The target is a response regulator from an Oceanospirillaceae bacterium: MKRSVLIIDDDQFTVEAAREMLAPYYKLFFAIEAKTGLNIALRHKPDLILLDLKMPKLGGFEFIEAYRKAADDEMPFIVMSAHTSDEMKHRADELGVLYFIEKPLNATFLPLAIEAIFEGLDLQKQQGISSKQ

The starting antibody Fv, numbered sequentially along each chain: VH: DVQLQESGPSLVKPSQTLSLTCSVTGDFIRLHLWSWIRKFPGNRLEYMGFVHVNDLTYYNPSLKSRISITRDTSKNQYYLDLNSVTTEDTATYYCANSNPEYWGQGTLVTVSA VL: DIVLTQSPATLSVTPGNSVSLSCRASQSVDIFLHWYQQKSHESPRLLIKYATTLQSGIPSRFSGSGSGTDFTLSINSVETEDFGMYFCQQSNSLPPTFGGGTKLEIK

This is the structural model for those sequences.
Amino acid sequence: MKRSVLIIDDDQFTVEAAREMLAPYYKLFFAIEAKTGLNIALRHKPDLILLDLKMPKLGGFEFIEAYRKAADDEMPFIVMSAHTSDEMKHRADELGVLYFIEKPLNATFLPLAIEAIFEGLDLQKQQGISSKQ
Amino acid sequence: DVQLQESGPSLVKPSQTLSLTCSVTGDFIRLHLWSWIRKFPGNRLEYMGFVHVNDLTYYNPSLKSRISITRDTSKNQYYLDLNSVTTEDTATYYCANSNPEYWGQGTLVTVSA
Amino acid sequence: DIVLTQSPATLSVTPGNSVSLSCRASQSVDIFLHWYQQKSHESPRLLIKYATTLQSGIPSRFSGSGSGTDFTLSINSVETEDFGMYFCQQSNSLPPTFGGGTKLEIK
Repeated sequence: MKRSVLIIDDDQFTVEAAREMLAPYYKLFFAIEAKTGLNIALRHKPDLILLDLKMPKLGGFEFIEAYRKAADDEMPFIVMSAHTSDEMKHRADELGVLYFIEKPLNATFLPLAIEAIFEGLDLQKQQGISSKQ
Repeated sequence: DVQLQESGPSLVKPSQTLSLTCSVTGDFIRLHLWSWIRKFPGNRLEYMGFVHVNDLTYYNPSLKSRISITRDTSKNQYYLDLNSVTTEDTATYYCANSNPEYWGQGTLVTVSA
Repeated sequence: DIVLTQSPATLSVTPGNSVSLSCRASQSVDIFLHWYQQKSHESPRLLIKYATTLQSGIPSRFSGSGSGTDFTLSINSVETEDFGMYFCQQSNSLPPTFGGGTKLEIK
């Protein structure tokens, strides 16, 4: 059974790039709006959410907070951004984000990052450790 | 704002293990991938490898049997171990972030009897 | 491994003139080609990433162009502080690789 990844980014070029890079390995869900992404996440419960930080109306960090208020699970998040700041890195750490990807997406390193995250999550399940650490 | 600083010995004898530490400030090492790069005499640069989240590693095939890259997220440090060094491993060693925007200052390591 | 071939190996220029440095990849690296300057006893300094994106704090006389296999770093009106080594580096494929460098020196 393929693992599932939800990709949320308002930039259609990023979404198409991610589709090309990840479709060989994962079942994919996509959203170009945060609200649509939230509905897909709550309905389908993907194994991982890859989430753009700068989106109209509801930014990526606010999305994580909204998801956690609406669901009682340990949803893993990877965040992506074209620009980073110390504030964004501290916020990601506080929210327990698992990895921070700088855009543009790279066909070699994006699948590698997701593989590394899933390997870590599988190890935590075997040991009974929460992914929120 | 990200700063990287290499530390370790400047002289290592042949057949020993070269061990270096990179201390990182201004970023959380658990959130990114972190690299070691070396520059030989004559200005040739070689990407040695990286450590990724959950300790996933990549090593340049030219070094695979001799190299180990590890990290300690609680100290915000990551490490290079290069085993069985020879004089051909004399180089300036740099730590660097994943899409290298930030490099350490570099540390010259001489391998000599 | 992707081989990056930089040319010329040495470029002598009178300050005030413009130059172009070439980097050719043995196979496509898309836009994942980066340019560094390295002066004696210093670490590499990132000038351009993703082929064309000028980094913060780098003078606008530097620019990058190209995609795929052929890349150019241009320096418009070279200043004395620009002399040193220039390297290209690809991050499209593992292992990441570097070019052999171009030495920019005063004529």

All structures and binding effects described here come from prediction, not laboratory measurement.

## Candidate 1: light F32H and S93T

Our model estimates that light F32H with S93T diminishes binding. In CDR-L1, Phe32 rests against target Leu105 and Asn106, whereas the more polar histidine keeps only Asn106. Position 93 grazes target Thr108 either way, so lost hydrophobic contact is a plausible cause, although neither substitution is isolated.

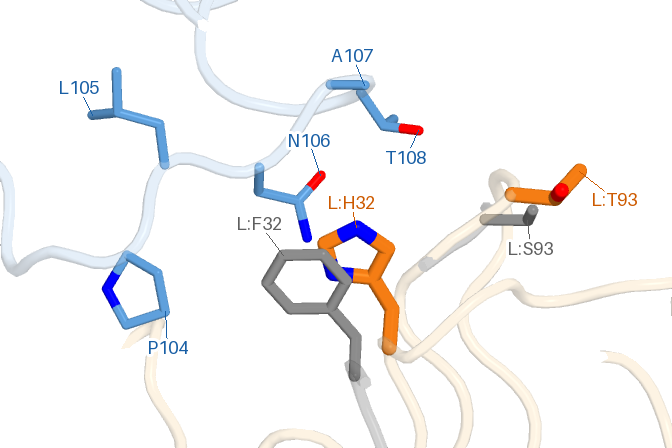
Light F32H and S93T near target Leu105, Asn106 and Thr108, with old side chains gray, new ones orange and target residues blue. Dashes in these pictures mark polar contacts in a single prediction; only those that persist from model to model count as bonds in the text.

## Candidate 2: light S91F

The predicted effect of light S91F is favorable, and it becomes the reference. This CDR-L3 residue hydrogen-bonds to target Asn106 through its backbone both before and after, so the contacts do not explain the gain.

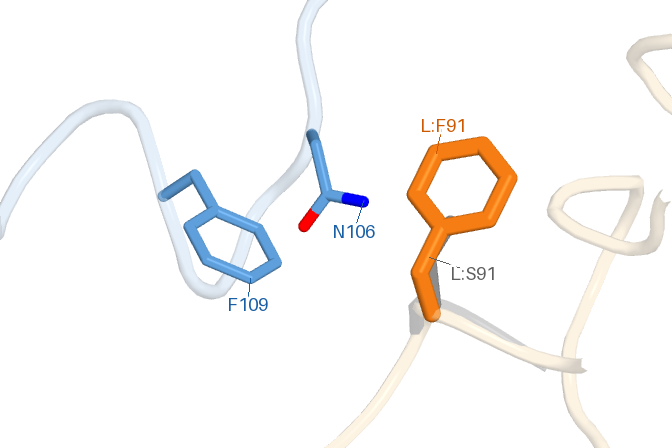
Light S91F beside target Asn106 and Phe109.

## Candidate 3: heavy F50Y and light I31V

With heavy F50Y and light I31V, computed binding weakens relative to the reference. Heavy Phe50 in CDR-H2 lies against target Phe109 and Leu112, which tyrosine only brushes; its hydroxyl may suit this greasy patch poorly. The shorter light Val31 also loses a faint contact with target Pro104.

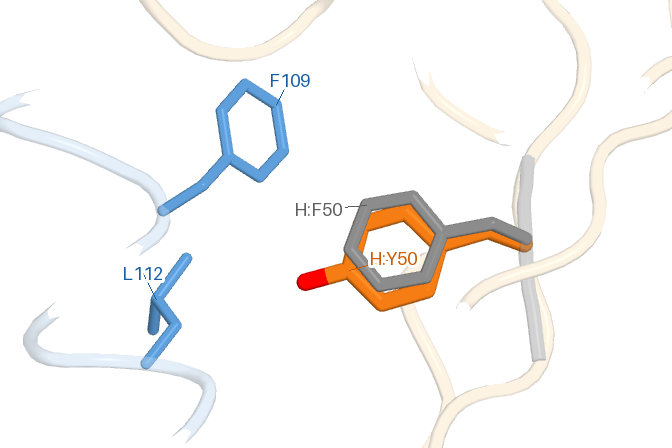
Heavy F50Y beside target Phe109 and Leu112.

## Candidate 4: light F32T

The model estimates that light F32T greatly diminishes binding. Threonine loses target Leu105 and scarcely reaches Asn106. This lone substitution suggests that the broad phenyl ring matters for covering the target's loop.

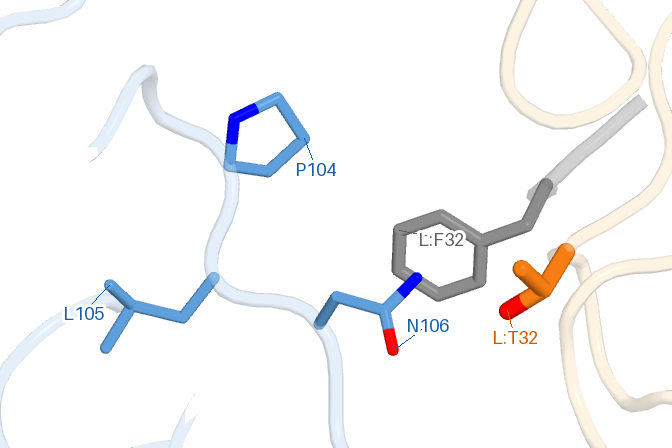
Light F32T near target Pro104, Leu105 and Asn106.

## Candidate 5: heavy D55N and L56K

Heavy D55N with L56K has a favorable predicted effect, and both enter the reference. In CDR-H2, Lys56 gives up leucine's contact with target Leu112, keeps Ala116 and forms a salt bridge with Glu119. Position 55 makes no lasting target contact, but losing its negative charge may also help near this acidic helix.

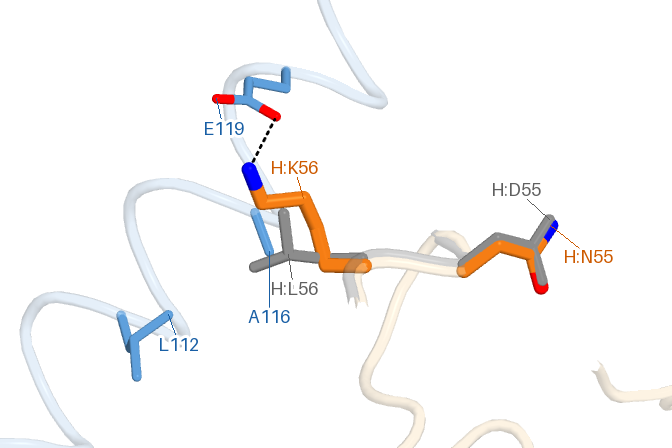
Heavy D55N and L56K near target Leu112, Ala116 and Glu119.

## Candidate 6: heavy G26D and R30A

For heavy G26D with R30A, modelled binding falls far below the reference. Arg30 in CDR-H1 forms a salt bridge with target Asp93 and a hydrogen bond to the Val97 backbone; alanine can do neither. Asp26 gains a salt bridge with target Lys89, but heavy Asp27 loses its own, so that is merely an exchange.

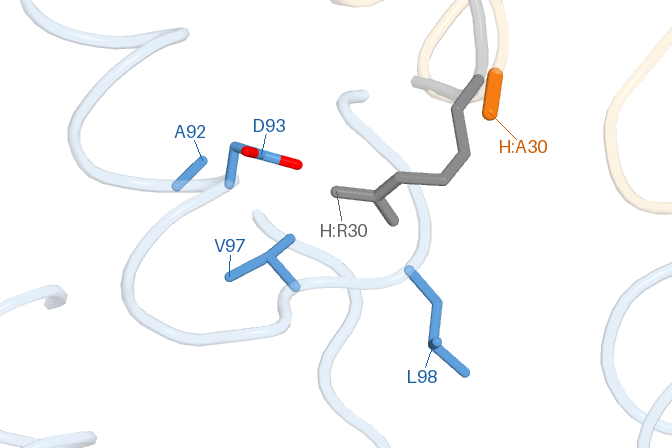
Heavy R30A near target Asp93 and Val97.

## Candidate 7: heavy L31M and light L94F

Our model expects heavy L31M with light L94F to reduce binding sharply. Heavy Met31 preserves the backbone hydrogen bond with target Phe100 and adds contacts with Ala92 and Asp93. In CDR-L3, however, Leu94 fits against target Thr108 and Phe109, while phenylalanine only skims Thr108. Heavy Leu33 also loses its hold on target Tyr99 and Phe109, suggesting that the extra bulk disturbs the surrounding fit.

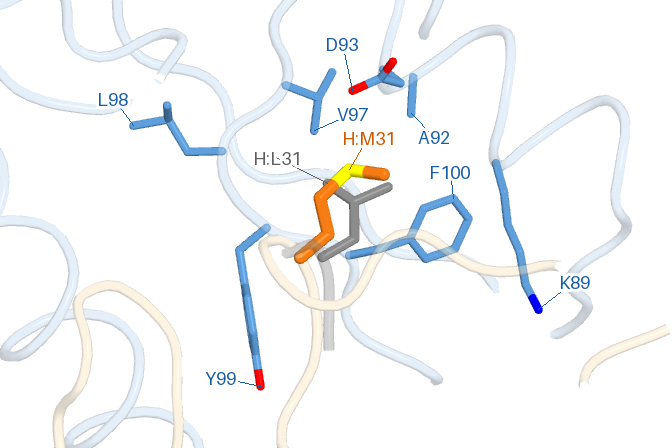
Heavy L31M near target Ala92, Asp93 and Phe100.

## Candidate 8: heavy R30F

The predicted effect of heavy R30F is strongly unfavorable. The ring leans on target Lys89 but cannot replace arginine's bonds to Asp93 and Val97. Heavy residues 31 to 33 also lose contacts with target Tyr99 and Phe100, so Arg30 probably helps hold CDR-H1 against that strand.

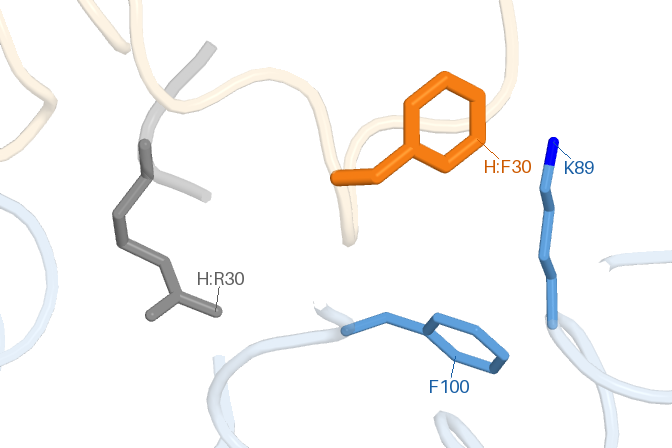
Heavy R30F near target Lys89 and Phe100, with the old binder laid onto the new pose.

## Candidate 9: heavy L31I and L33T

With heavy L31I and L33T, computed binding is much weaker than the reference. Ile31 keeps the backbone bond with target Phe100 and adds packing there. Thr33 hydrogen-bonds to target Tyr99 but loses leucine's backbone bond to it and the contact with Phe109. Threonine may simply be too short, though Ile31 could also contribute.

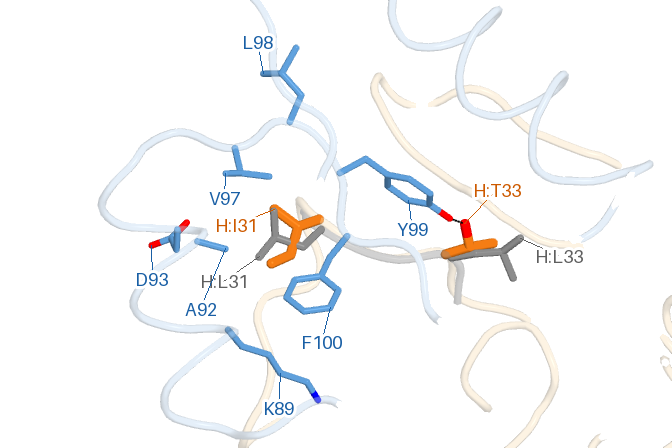
Heavy L31I and L33T near target Tyr99 and Phe100.

## Candidate 10: heavy R30T and light Y50F

The model estimates that heavy R30T with light Y50F greatly diminishes binding. Like alanine, Thr30 lacks the reach and charge for target Asp93, and the Val97 bond disappears too. Light Phe50 in CDR-L2 keeps target Pro104 and adds Glu102, leaving the missing arginine as the likelier cause.

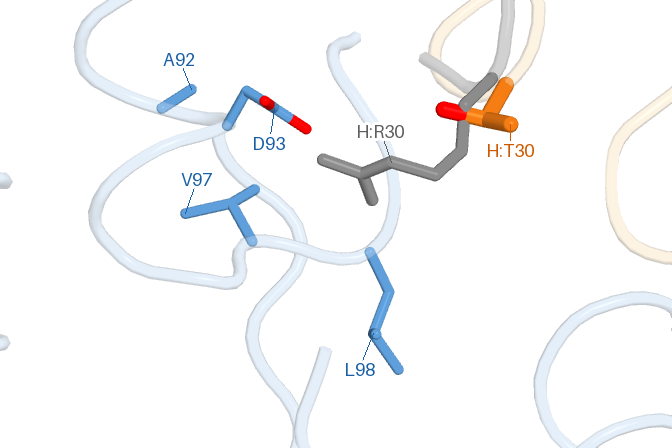
Heavy R30T near target Asp93 and Val97.

## Candidate 11: light F32G

Light F32G has an unfavorable predicted effect. Without a side chain, the position leaves target Leu105 and Asn106 altogether. This again supports the phenyl ring, although the contacts do not explain why threonine costs more than glycine.

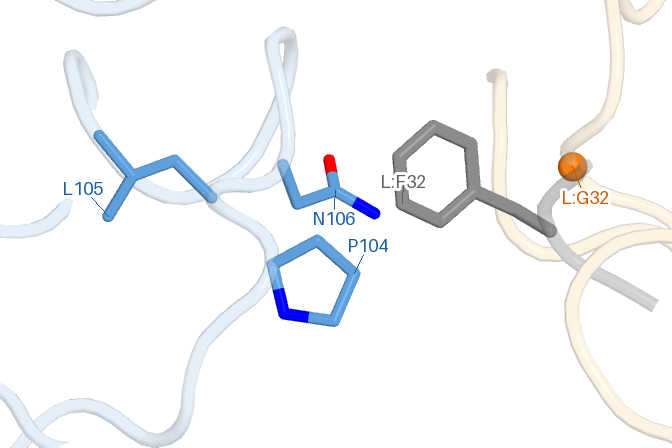
Light F32G near target Pro104, Leu105 and Asn106.

## Candidate 12: heavy D27N and N54R

For heavy D27N with N54R, modelled binding drops far below the reference. Neutral Asn27 loses the salt bridge with target Lys89. In CDR-H2, Arg54 retains target Gly120 and reaches Ile117 and Gln124, but gives up asparagine's hydrogen bond to the Ala116 backbone. Either loss could outweigh the new contacts.

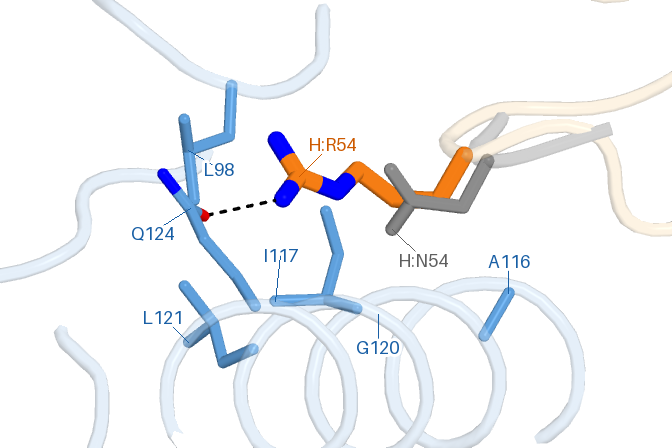
Heavy N54R near target Ala116, Ile117, Gly120 and Gln124.

## Candidate 13: heavy L33V and light L94F

Our model expects heavy L33V with light L94F to reduce binding sharply. Heavy Val33 touches target Tyr99 but, like threonine, loses the backbone bond and the Phe109 contact. Light Phe94 again sits only loosely against the target, at Thr108 and Phe109. Both substitutions appear to loosen the grip on the same aromatic ring.

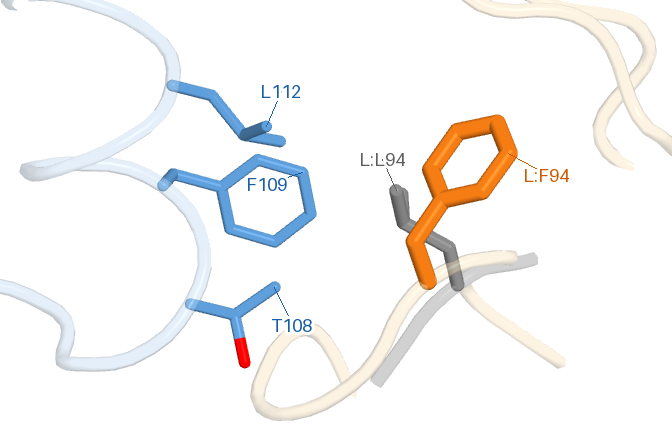
Light L94F near target Thr108, Phe109 and Leu112.

## Candidate 14: heavy L33Q and H52I

The predicted effect of heavy L33Q with H52I is favorable, and both are kept. Gln33 preserves the backbone bond to target Tyr99 and the Phe109 contact, suggesting that reach matters more here than being nonpolar. In CDR-H2, Ile52 stays against Tyr99, trading histidine's hydrogen bond to it and contact with Ala113 for hydrophobic contact with Leu112. Neither substitution can be credited alone.

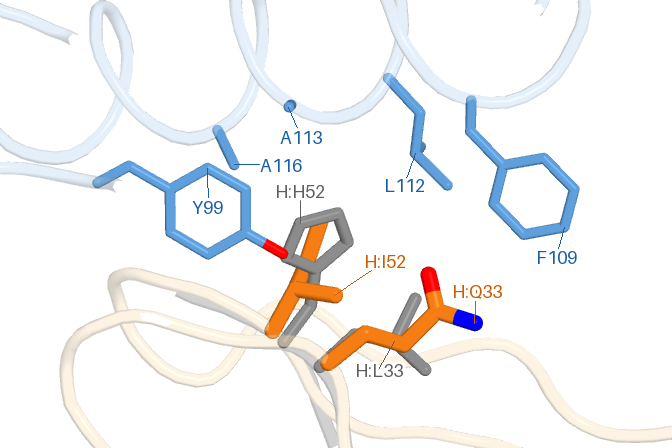
Heavy L33Q and H52I near target Tyr99, Phe109, Leu112 and Ala113.

## The resulting design

Candidate 14 is the best overall, with a confidently modelled interface and far better predicted binding than the start. It carries light S91F and heavy L33Q, H52I, D55N and L56K.

Its sequence is: VH: DVQLQESGPSLVKPSQTLSLTCSVTGDFIRLHQWSWIRKFPGNRLEYMGFVIVNNKTYYNPSLKSRISITRDTSKNQYYLDLNSVTTEDTATYYCANSNPEYWGQGTLVTVSA VL: DIVLTQSPATLSVTPGNSVSLSCRASQSVDIFLHWYQQKSHESPRLLIKYATTLQSGIPSRFSGSGSGTDFTLSINSVETEDFGMYFCQQFNSLPPTFGGGTKLEIK

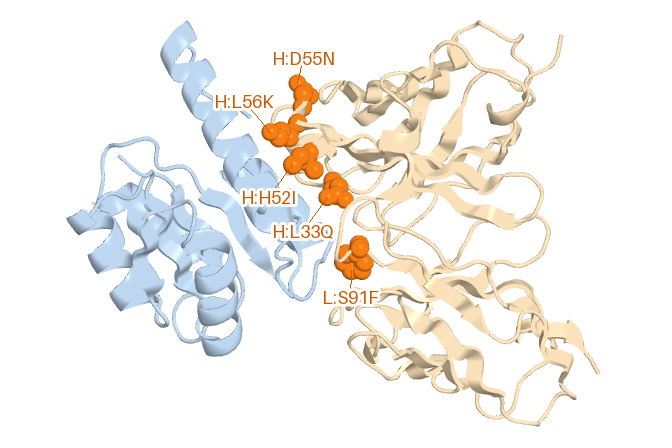
The final complex, with the target pale blue, the binder pale orange and side chains that differ from the start as orange spheres.

## What the target wants

The predictions favor matched charges: heavy Asp27 for target Lys89, heavy Arg30 for Asp93, and heavy Lys56 for Glu119 and, in the final model, Glu115. They also favor preserving the backbone bonds from heavy 31 and 33 to target Phe100 and Tyr99, and the bond from heavy Asn54 to the Ala116 backbone.

Around target Phe109 and Leu112, the preferred side chains are mostly nonpolar: heavy Phe50 and Ile52, light Leu94, and light Phe91, which contacts Phe109 in the final model. Heavy 33 appears to need the reach of leucine or glutamine, and light 32 a phenyl ring over target Leu105 and Asn106.

The predictions argue most clearly against replacing heavy Arg30 or light Phe32. Short, branched residues at heavy 33, tyrosine at heavy 50 and phenylalanine at light 94 also look best avoided, although that evidence comes only from paired substitutions.